# Shaping a nanobody against a virion structural protein

This site on a virion structural protein poses a mixed chemical problem. It offers a strand edge with backbone groups available for hydrogen bonding, a short helix, and surrounding loops that carry charges. A binder must cover the nonpolar patches while leaving polar groups with a partner or access to water.

Target sequence: MNLYLLERLDDVGYDEFDSIVVAAPTVQAACAIRPRGGWIPDNQAEDGVTLRIALIGTTHLPTGIVHTSFNAG

Starting nanobody sequence: QVQLVESGGGLVQAGGSLRLSCAASGLTSSILVGGWFRQAPGKEREFVAAIDDDGTTYYADSVKGRFTISRDNSKNTQYLQMNSLKPEDTAVYYCAAIAIINPGELIVKTYWGQGTQVTVSS

Folding the sequences together gives this model.
């Protein structure tokens, strides 16, 4: 599995995720992975979410979220 | 400016079929992943199906074997064929696309359509 960092480049509000690290076989699979409840948990319309995607390594972990970064304030 | 326009929703009897279309306009770069989500009243928006740029498809367990996502690359259009419809499939269906907006640093943006109502009567 590859390790990908997905970072938001749009404005991140309080109680939103600003990045995740995911294990995935491909960039297509990685960019479809969302933090639990979405990038904006209190707003189902995630229009405008812009992500930088970087391959940061490899892992033996299965496909899924390895780490989340949450902007609690 | 990118716009996603859904069509094909409507009222259908249980056991029937509908085909949803989503046409992307104003897009100057590649769609990395296309997909469909749905939202029933009082529920969170849920994943239905996705297709990536190499043609790999993904489905929610609740629709596997009944729904088929496909893409026509020449028209920048994706489709959701919905067969064996059930009242539980009643929802607003949203088209989504993840598009590459900077291939050098691999920056992507998610676009959403306005939604199309699908109503399945018993």
């Amino acid at each position: 599995m590859n390790l990908y960092l997905l970072e938001r480049l749009d404005d991140v509000g309080y109680d939103e995720f600003d990045s995740i690290v995911v294990a995935a076989p491909t960039v297509q699979a990685a960019c479809a992975i969302r933090p639990r409840g979405g990038w904006i948990p209190d707003n189902q319309a995630e229009d405008g979410v812009t992500l930088r995607i970087a391959l940061i390594g490899t892992t033996h972990l299965p496909t899924g979220i390895v780490h989340t970064s949450f902007n609690a304030g | 400016q990118v716009q996603l326009v859904e069509s094909g929703g409507g009222l259908v009897q249980a056991g029937g079929s509908l085909r949803l279309s989503c046409a992307a306009s104003g897009l100057t770069s590649s769609i990395l992943v296309g997909g469909w989500f749905r939202q029933a009243p009082g529920k969170e928006r849920e994943f239905v199906a996705a297709i990536d740029d190499d043609g790999t498809t993904y489905y929610a367990d609740s629709v596997k074997g009944r729904f088929t996502i496909s893409r026509d690359n020449s028209k920048n259009t994706q489709y959701l064929q919905m067969n064996s419809l059930k009242p539980e499939d009643t929802a607003v269906y949203y088209c989504a696309a993840i598009a590459i907006i900077n291939p050098g640093e691999l920056i992507v943006k998610t676009y959403w359509g306005q939604g199309t109502q699908v109503t399945v009567s018993s």

Every structure and binding outcome described here was predicted by computation, and none was measured.

In the starting model, the nanobody's first two binding loops, CDR1 and CDR2, gathered around target Gln28 on the helix, while the third, CDR3, paired with the strand from target Val49 to Ile53. Each variant changed only the nanobody and was built on, and compared with, the running best.

## The helix face and the strand edge

Changing aspartate 53 to asparagine in CDR2 made no appreciable difference to the calculation, and the starting design remained the running best. Both side chains hydrogen bonded to target Gln28, although the amide no longer packed against it. The negative charge therefore seemed unnecessary for this contact.

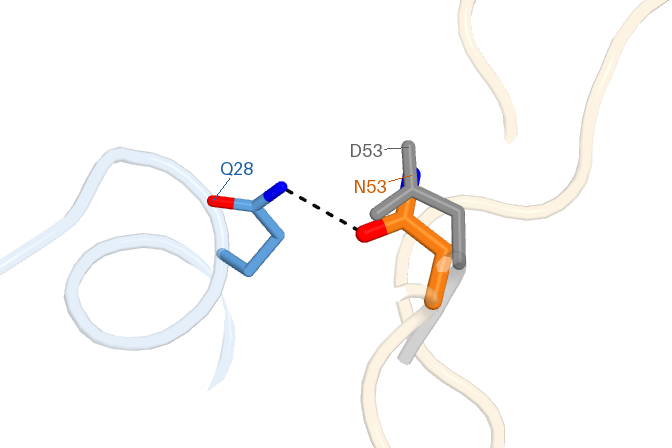
Aspartate 53 to asparagine is shown beside target Gln28, with the old side chain in gray, the new one in orange and the target in blue. Only one of the repeated predictions is pictured each time, with dashes for its possible hydrogen bonds; the text goes by what most predictions agree on, which may be fewer bonds.

Threonine 110 to aspartate, in CDR3, was expected to help and was carried forward. The position kept its backbone hydrogen bond to target Val49, and the new carboxylate formed a salt bridge with target Arg34. Neutral threonine cannot make such a charge pair, which may explain the gain.

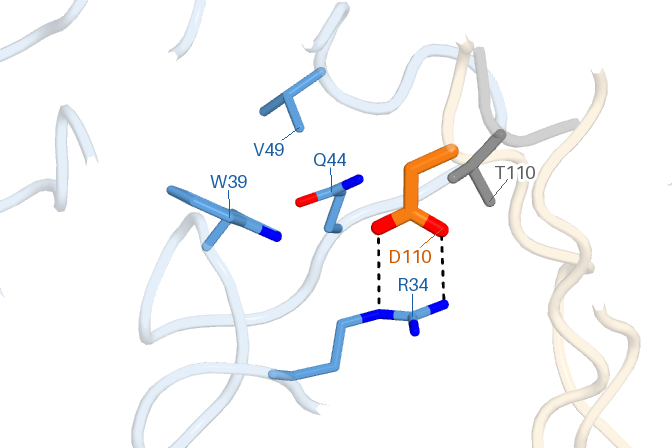
Threonine 110 to aspartate is shown with target Arg34, Trp39, Gln44 and Val49.

Leucine 32 to aspartate in CDR1, together with aspartate 53 to glutamate in CDR2, was strongly disfavored. Binder Leu32 had rested against target Gln28 and Cys31, and binder Asp53 had hydrogen bonded to that glutamine, but the variant could not be placed reliably on the target. Burying a charge where leucine had been is a plausible cost, though neither change was tested alone.

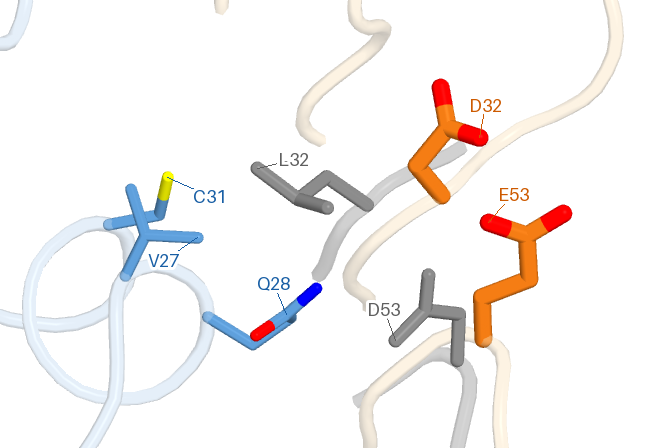
Leucine 32 to aspartate and aspartate 53 to glutamate appear with target Val27, Gln28 and Cys31.

A variant combining aspartate 52 to tryptophan in CDR2 with leucine 106 to arginine in CDR3 was expected to hurt greatly. Previously, binder Asp52 had touched target Gln28, and binder Leu106 had lain against target Val27 and Ile53. No dependable arrangement emerged afterward. Either a bulky ring beside the helix or a charge on that nonpolar patch could have been responsible.

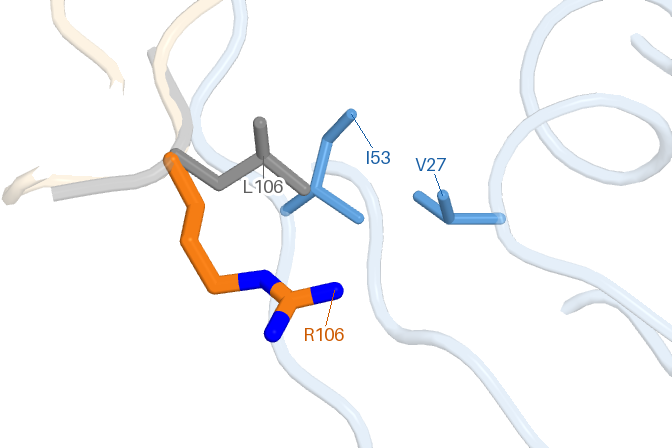
Leucine 106 to arginine is drawn with target Val27 and Ile53.

At the same positions, aspartate 52 to asparagine with leucine 106 to glutamate was heavily disfavored by the calculation. Binder Asn52 still touched target Gln28. Binder Glu106 kept the backbone hydrogen bond to target Ile53 but lost the packing against that residue and target Val27. A new contact between binder Lys109 and target Gly48 did not compensate. Lost nonpolar packing seemed the likelier cause, although the two changes could not be separated.

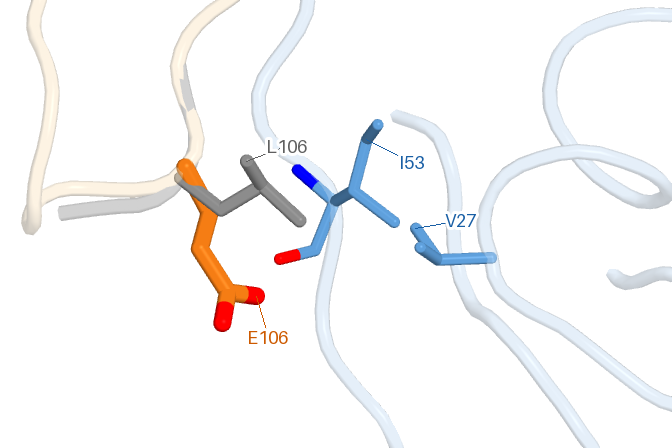
Leucine 106 to glutamate is drawn with target Val27 and Ile53.

## Along the helix

The calculation favored isoleucine 98 to tryptophan in CDR3, and this variant became the running best. Isoleucine had touched only target Cys31, whereas tryptophan covered both Cys31 and Ala32 and hydrogen bonded to the cysteine's backbone. Its indole ring combines a broad face with an NH donor, which probably suited this end of the helix.

Elsewhere, binder Val33 reached target Cys31, and binder Tyr58 hydrogen bonded to target Thr26. Binder Val108 lost its packing against target Leu51, and binder Asp110 lost its salt bridge, so that charge pair appeared dispensable.

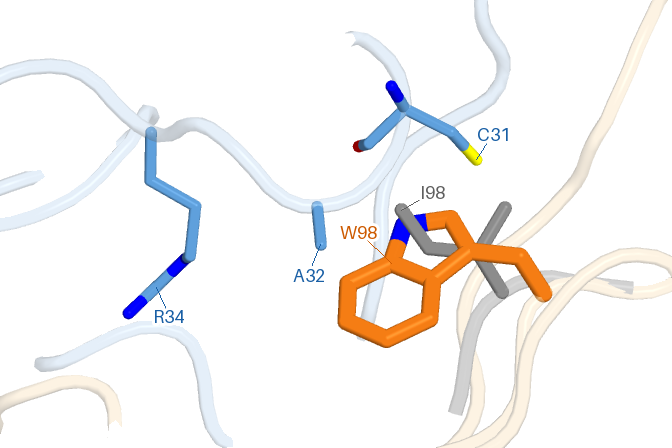
Isoleucine 98 to tryptophan is shown with target Cys31, Ala32 and Arg34.

Tryptophan 98 to threonine was expected to hurt substantially, so tryptophan stayed. Threonine touched target Cys31 and hydrogen bonded to target Arg34, but gave up the contact with target Ala32 and the bond to the helix backbone. Salt bridges also shifted: binder Lys109 and Asp110 paired with target Asp47 and Arg34, respectively, while binder Glu105 parted from target Arg52. The new polar contacts apparently could not replace the ring's fit.

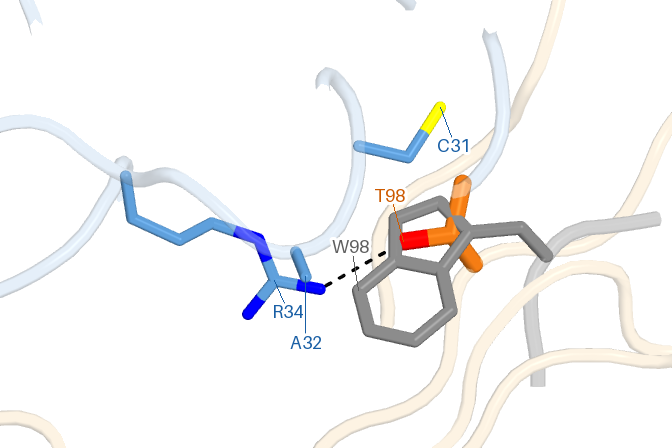
Tryptophan 98 to threonine is shown with target Cys31, Ala32 and Arg34.

In CDR2, aspartate 52 to glutamine was disfavored. The longer side chain stayed against target Gln28 and added a hydrogen bond to target Thr26, so the contacts did not explain the result. In general, a new hydrogen bond need not repay the cost of displacing water and immobilizing a flexible side chain.

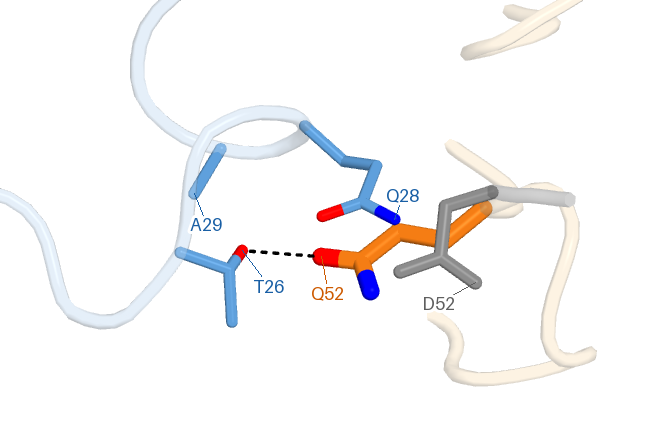
Aspartate 52 to glutamine appears with target Thr26, Gln28 and Ala29.

## The body of CDR3

Leucine 106 to tyrosine, paired with isoleucine 107 to methionine, was expected to hurt. Tyrosine preserved leucine's contacts with target Val27 and Ile53, including the backbone bond. Methionine still met target Leu9 but lost isoleucine's packing against target Arg52. The original branched side chains may have fitted more closely, though the cost could not be assigned to either position.

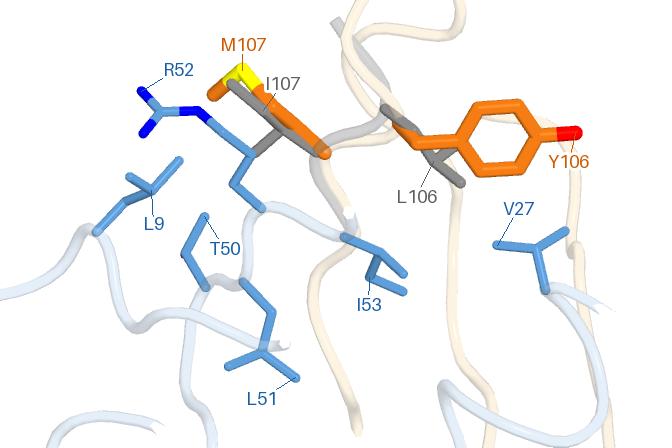
Leucine 106 to tyrosine and isoleucine 107 to methionine are shown with target residues including Leu9, Val27, Arg52 and Ile53.

Alanine 99 to isoleucine with glycine 104 to valine was favored, and both changes entered the running best. Neither position made a lasting target contact before or after. However, binder Glu44 in the framework gained a hydrogen bond to the backbone of target Gly37, and binder Asp110 gained a backbone bond with target Gly48. Side chains that branch close to the backbone restrict its motion, so one or both changes may have worked indirectly by shaping CDR3.

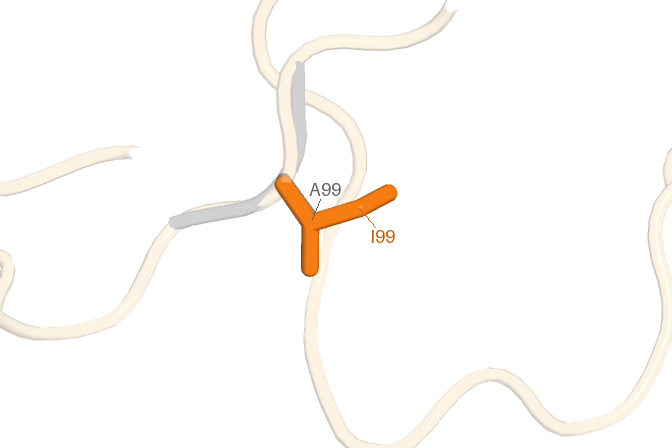
Alanine 99 to isoleucine is shown with no target residue near enough to be drawn.

## Where CDR1 and CDR3 meet the helix

The calculation disfavored leucine 32 to phenylalanine in CDR1. Leucine had touched target Gln28 in the running best, and the ring also reached target Val27 and Cys31. Framework contacts changed too: binder Arg45 met target Ile40 and Pro41, binder Phe47 met target Ala32, and binder Trp112 left target Arg34. The ring may have shifted how the nanobody sat, but the contacts gave no clear reason for the decline.

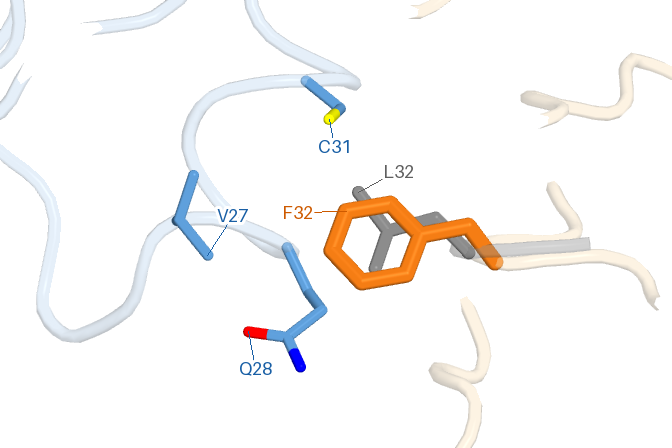
Leucine 32 to phenylalanine is drawn with target Val27, Gln28 and Cys31.

Changing tryptophan 98 to valine was expected to hurt. Valine retained contact with target Cys31 but lost the bond to its backbone and the packing against target Ala32. Binder Leu106 and Val108 gained packing along the strand, while binder Val33, Glu44 and Asp110 gave up contacts. Like isoleucine and threonine, valine seemed too small to do what the indole did.

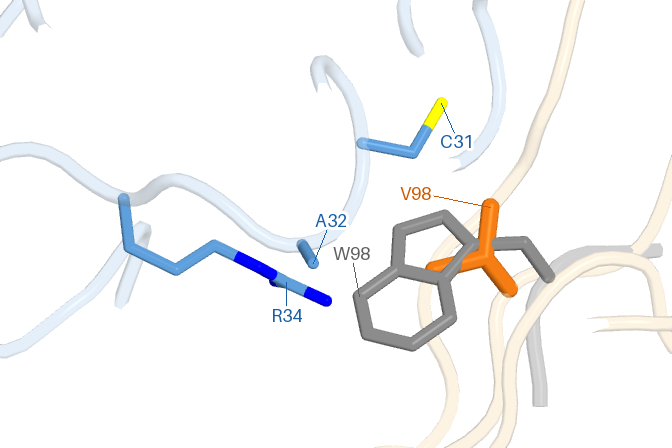
Tryptophan 98 to valine is drawn with target Cys31, Ala32 and Arg34.

## Across the three binding loops

Aspartate 54 to asparagine in CDR2, combined with aspartate 110 to leucine in CDR3, was strongly disfavored. Binder residue 54 only grazed target Gln28 in either form. Binder Leu110 packed against target Ile40 and Val49 and kept the backbone pairing with Val49, but lost aspartate's contacts with target Gly48 and its additional bond to the Val49 backbone. Binder Trp98 also traded target Ala32 for Val49. Disruption of the polar network at binder position 110 was a likely cause, though that change was not isolated.

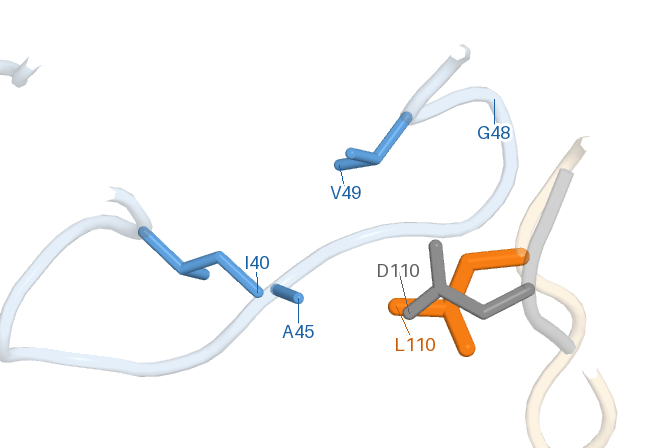
Aspartate 110 to leucine appears with target Ile40, Ala45, Gly48 and Val49.

Leucine 32 to proline was expected to hurt severely. Leucine had lain against target Gln28, whereas the variant yielded no trustworthy bound structure. Proline lacks a backbone NH and constrains the chain, so it may have distorted CDR1.

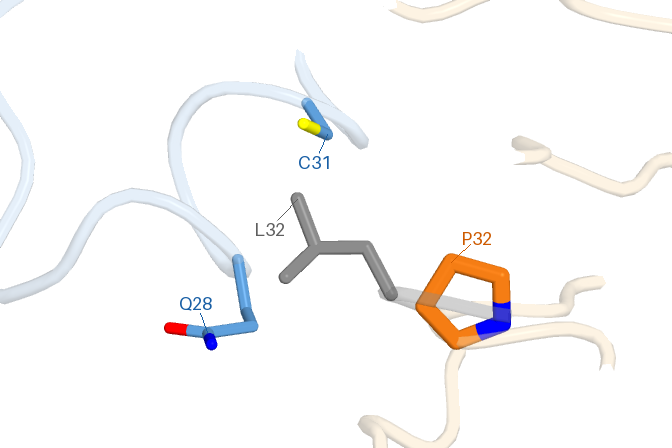
Leucine 32 to proline appears with target Gln28 and Cys31.

Aspartate 54 to threonine in CDR2, with tyrosine 111 to histidine in CDR3, left the prediction essentially unchanged, and neither was kept. Binder residue 54 still only brushed target Gln28, and binder residue 111 had no persistent contact in either form. Such tolerance was consistent with their peripheral positions.

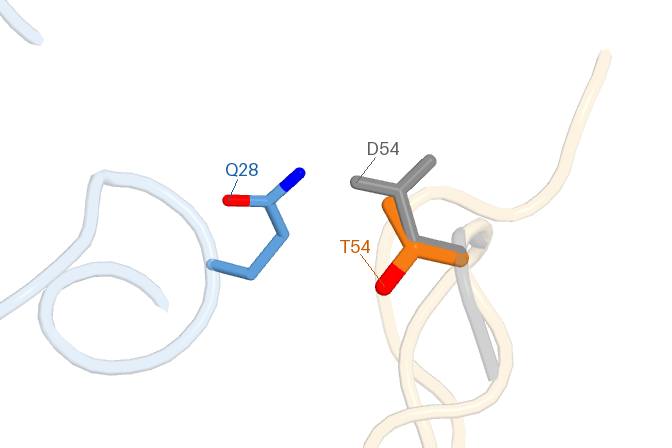
Aspartate 54 to threonine is shown beside target Gln28.

Leucine 32 to phenylalanine with tyrosine 111 to histidine was neither favored nor disfavored, and the running best stood. The ring again extended leucine's contact with target Gln28 to Val27 and Cys31, while binder Asp110 lost its backbone bond with target Gly48. Histidine made no lasting target contact, leaving unexplained why this pair fared better than phenylalanine alone.

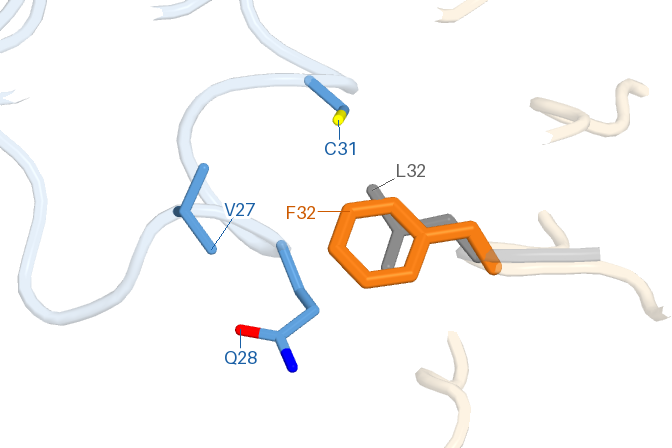
Leucine 32 to phenylalanine is shown with target Val27, Gln28 and Cys31.

## The whole interface

The best design overall carried threonine 110 to aspartate, isoleucine 98 to tryptophan, alanine 99 to isoleucine and glycine 104 to valine. The calculation strongly favored it over the start, and its interface was predicted with confidence.

Final nanobody sequence: QVQLVESGGGLVQAGGSLRLSCAASGLTSSILVGGWFRQAPGKEREFVAAIDDDGTTYYADSVKGRFTISRDNSKNTQYLQMNSLKPEDTAVYYCAAWIIINPVELIVKDYWGQGTQVTVSS

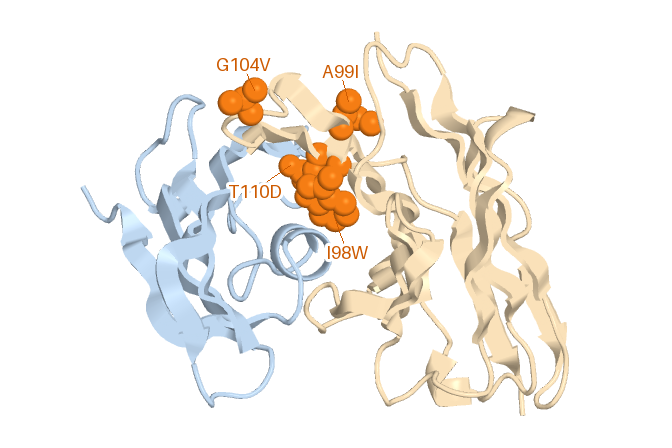
The final complex is shown with the target in pale blue, the binder in pale orange and the side chains that differ from the start as orange spheres.

At the target helix, the predictions favored a large aromatic hydrogen bond donor, tryptophan, at binder position 98. They also supported keeping leucine at binder position 32 and short polar side chains at 52 and 53, around target Gln28.

Along the target strand, they favored backbone pairing through binder positions 106, 108 and 110, with branched nonpolar side chains at 106 and 107 and aspartate at 110. Binder Ile99 and Val104 were favored as a pair, perhaps for loop shape.

The changes to avoid, by these predictions, were smaller side chains at binder position 98, proline at 32 and glutamine at 52, while phenylalanine at 32 offered no gain. Charges at binder positions 32 or 106 and leucine at 110 also looked risky, although that evidence came only from paired changes.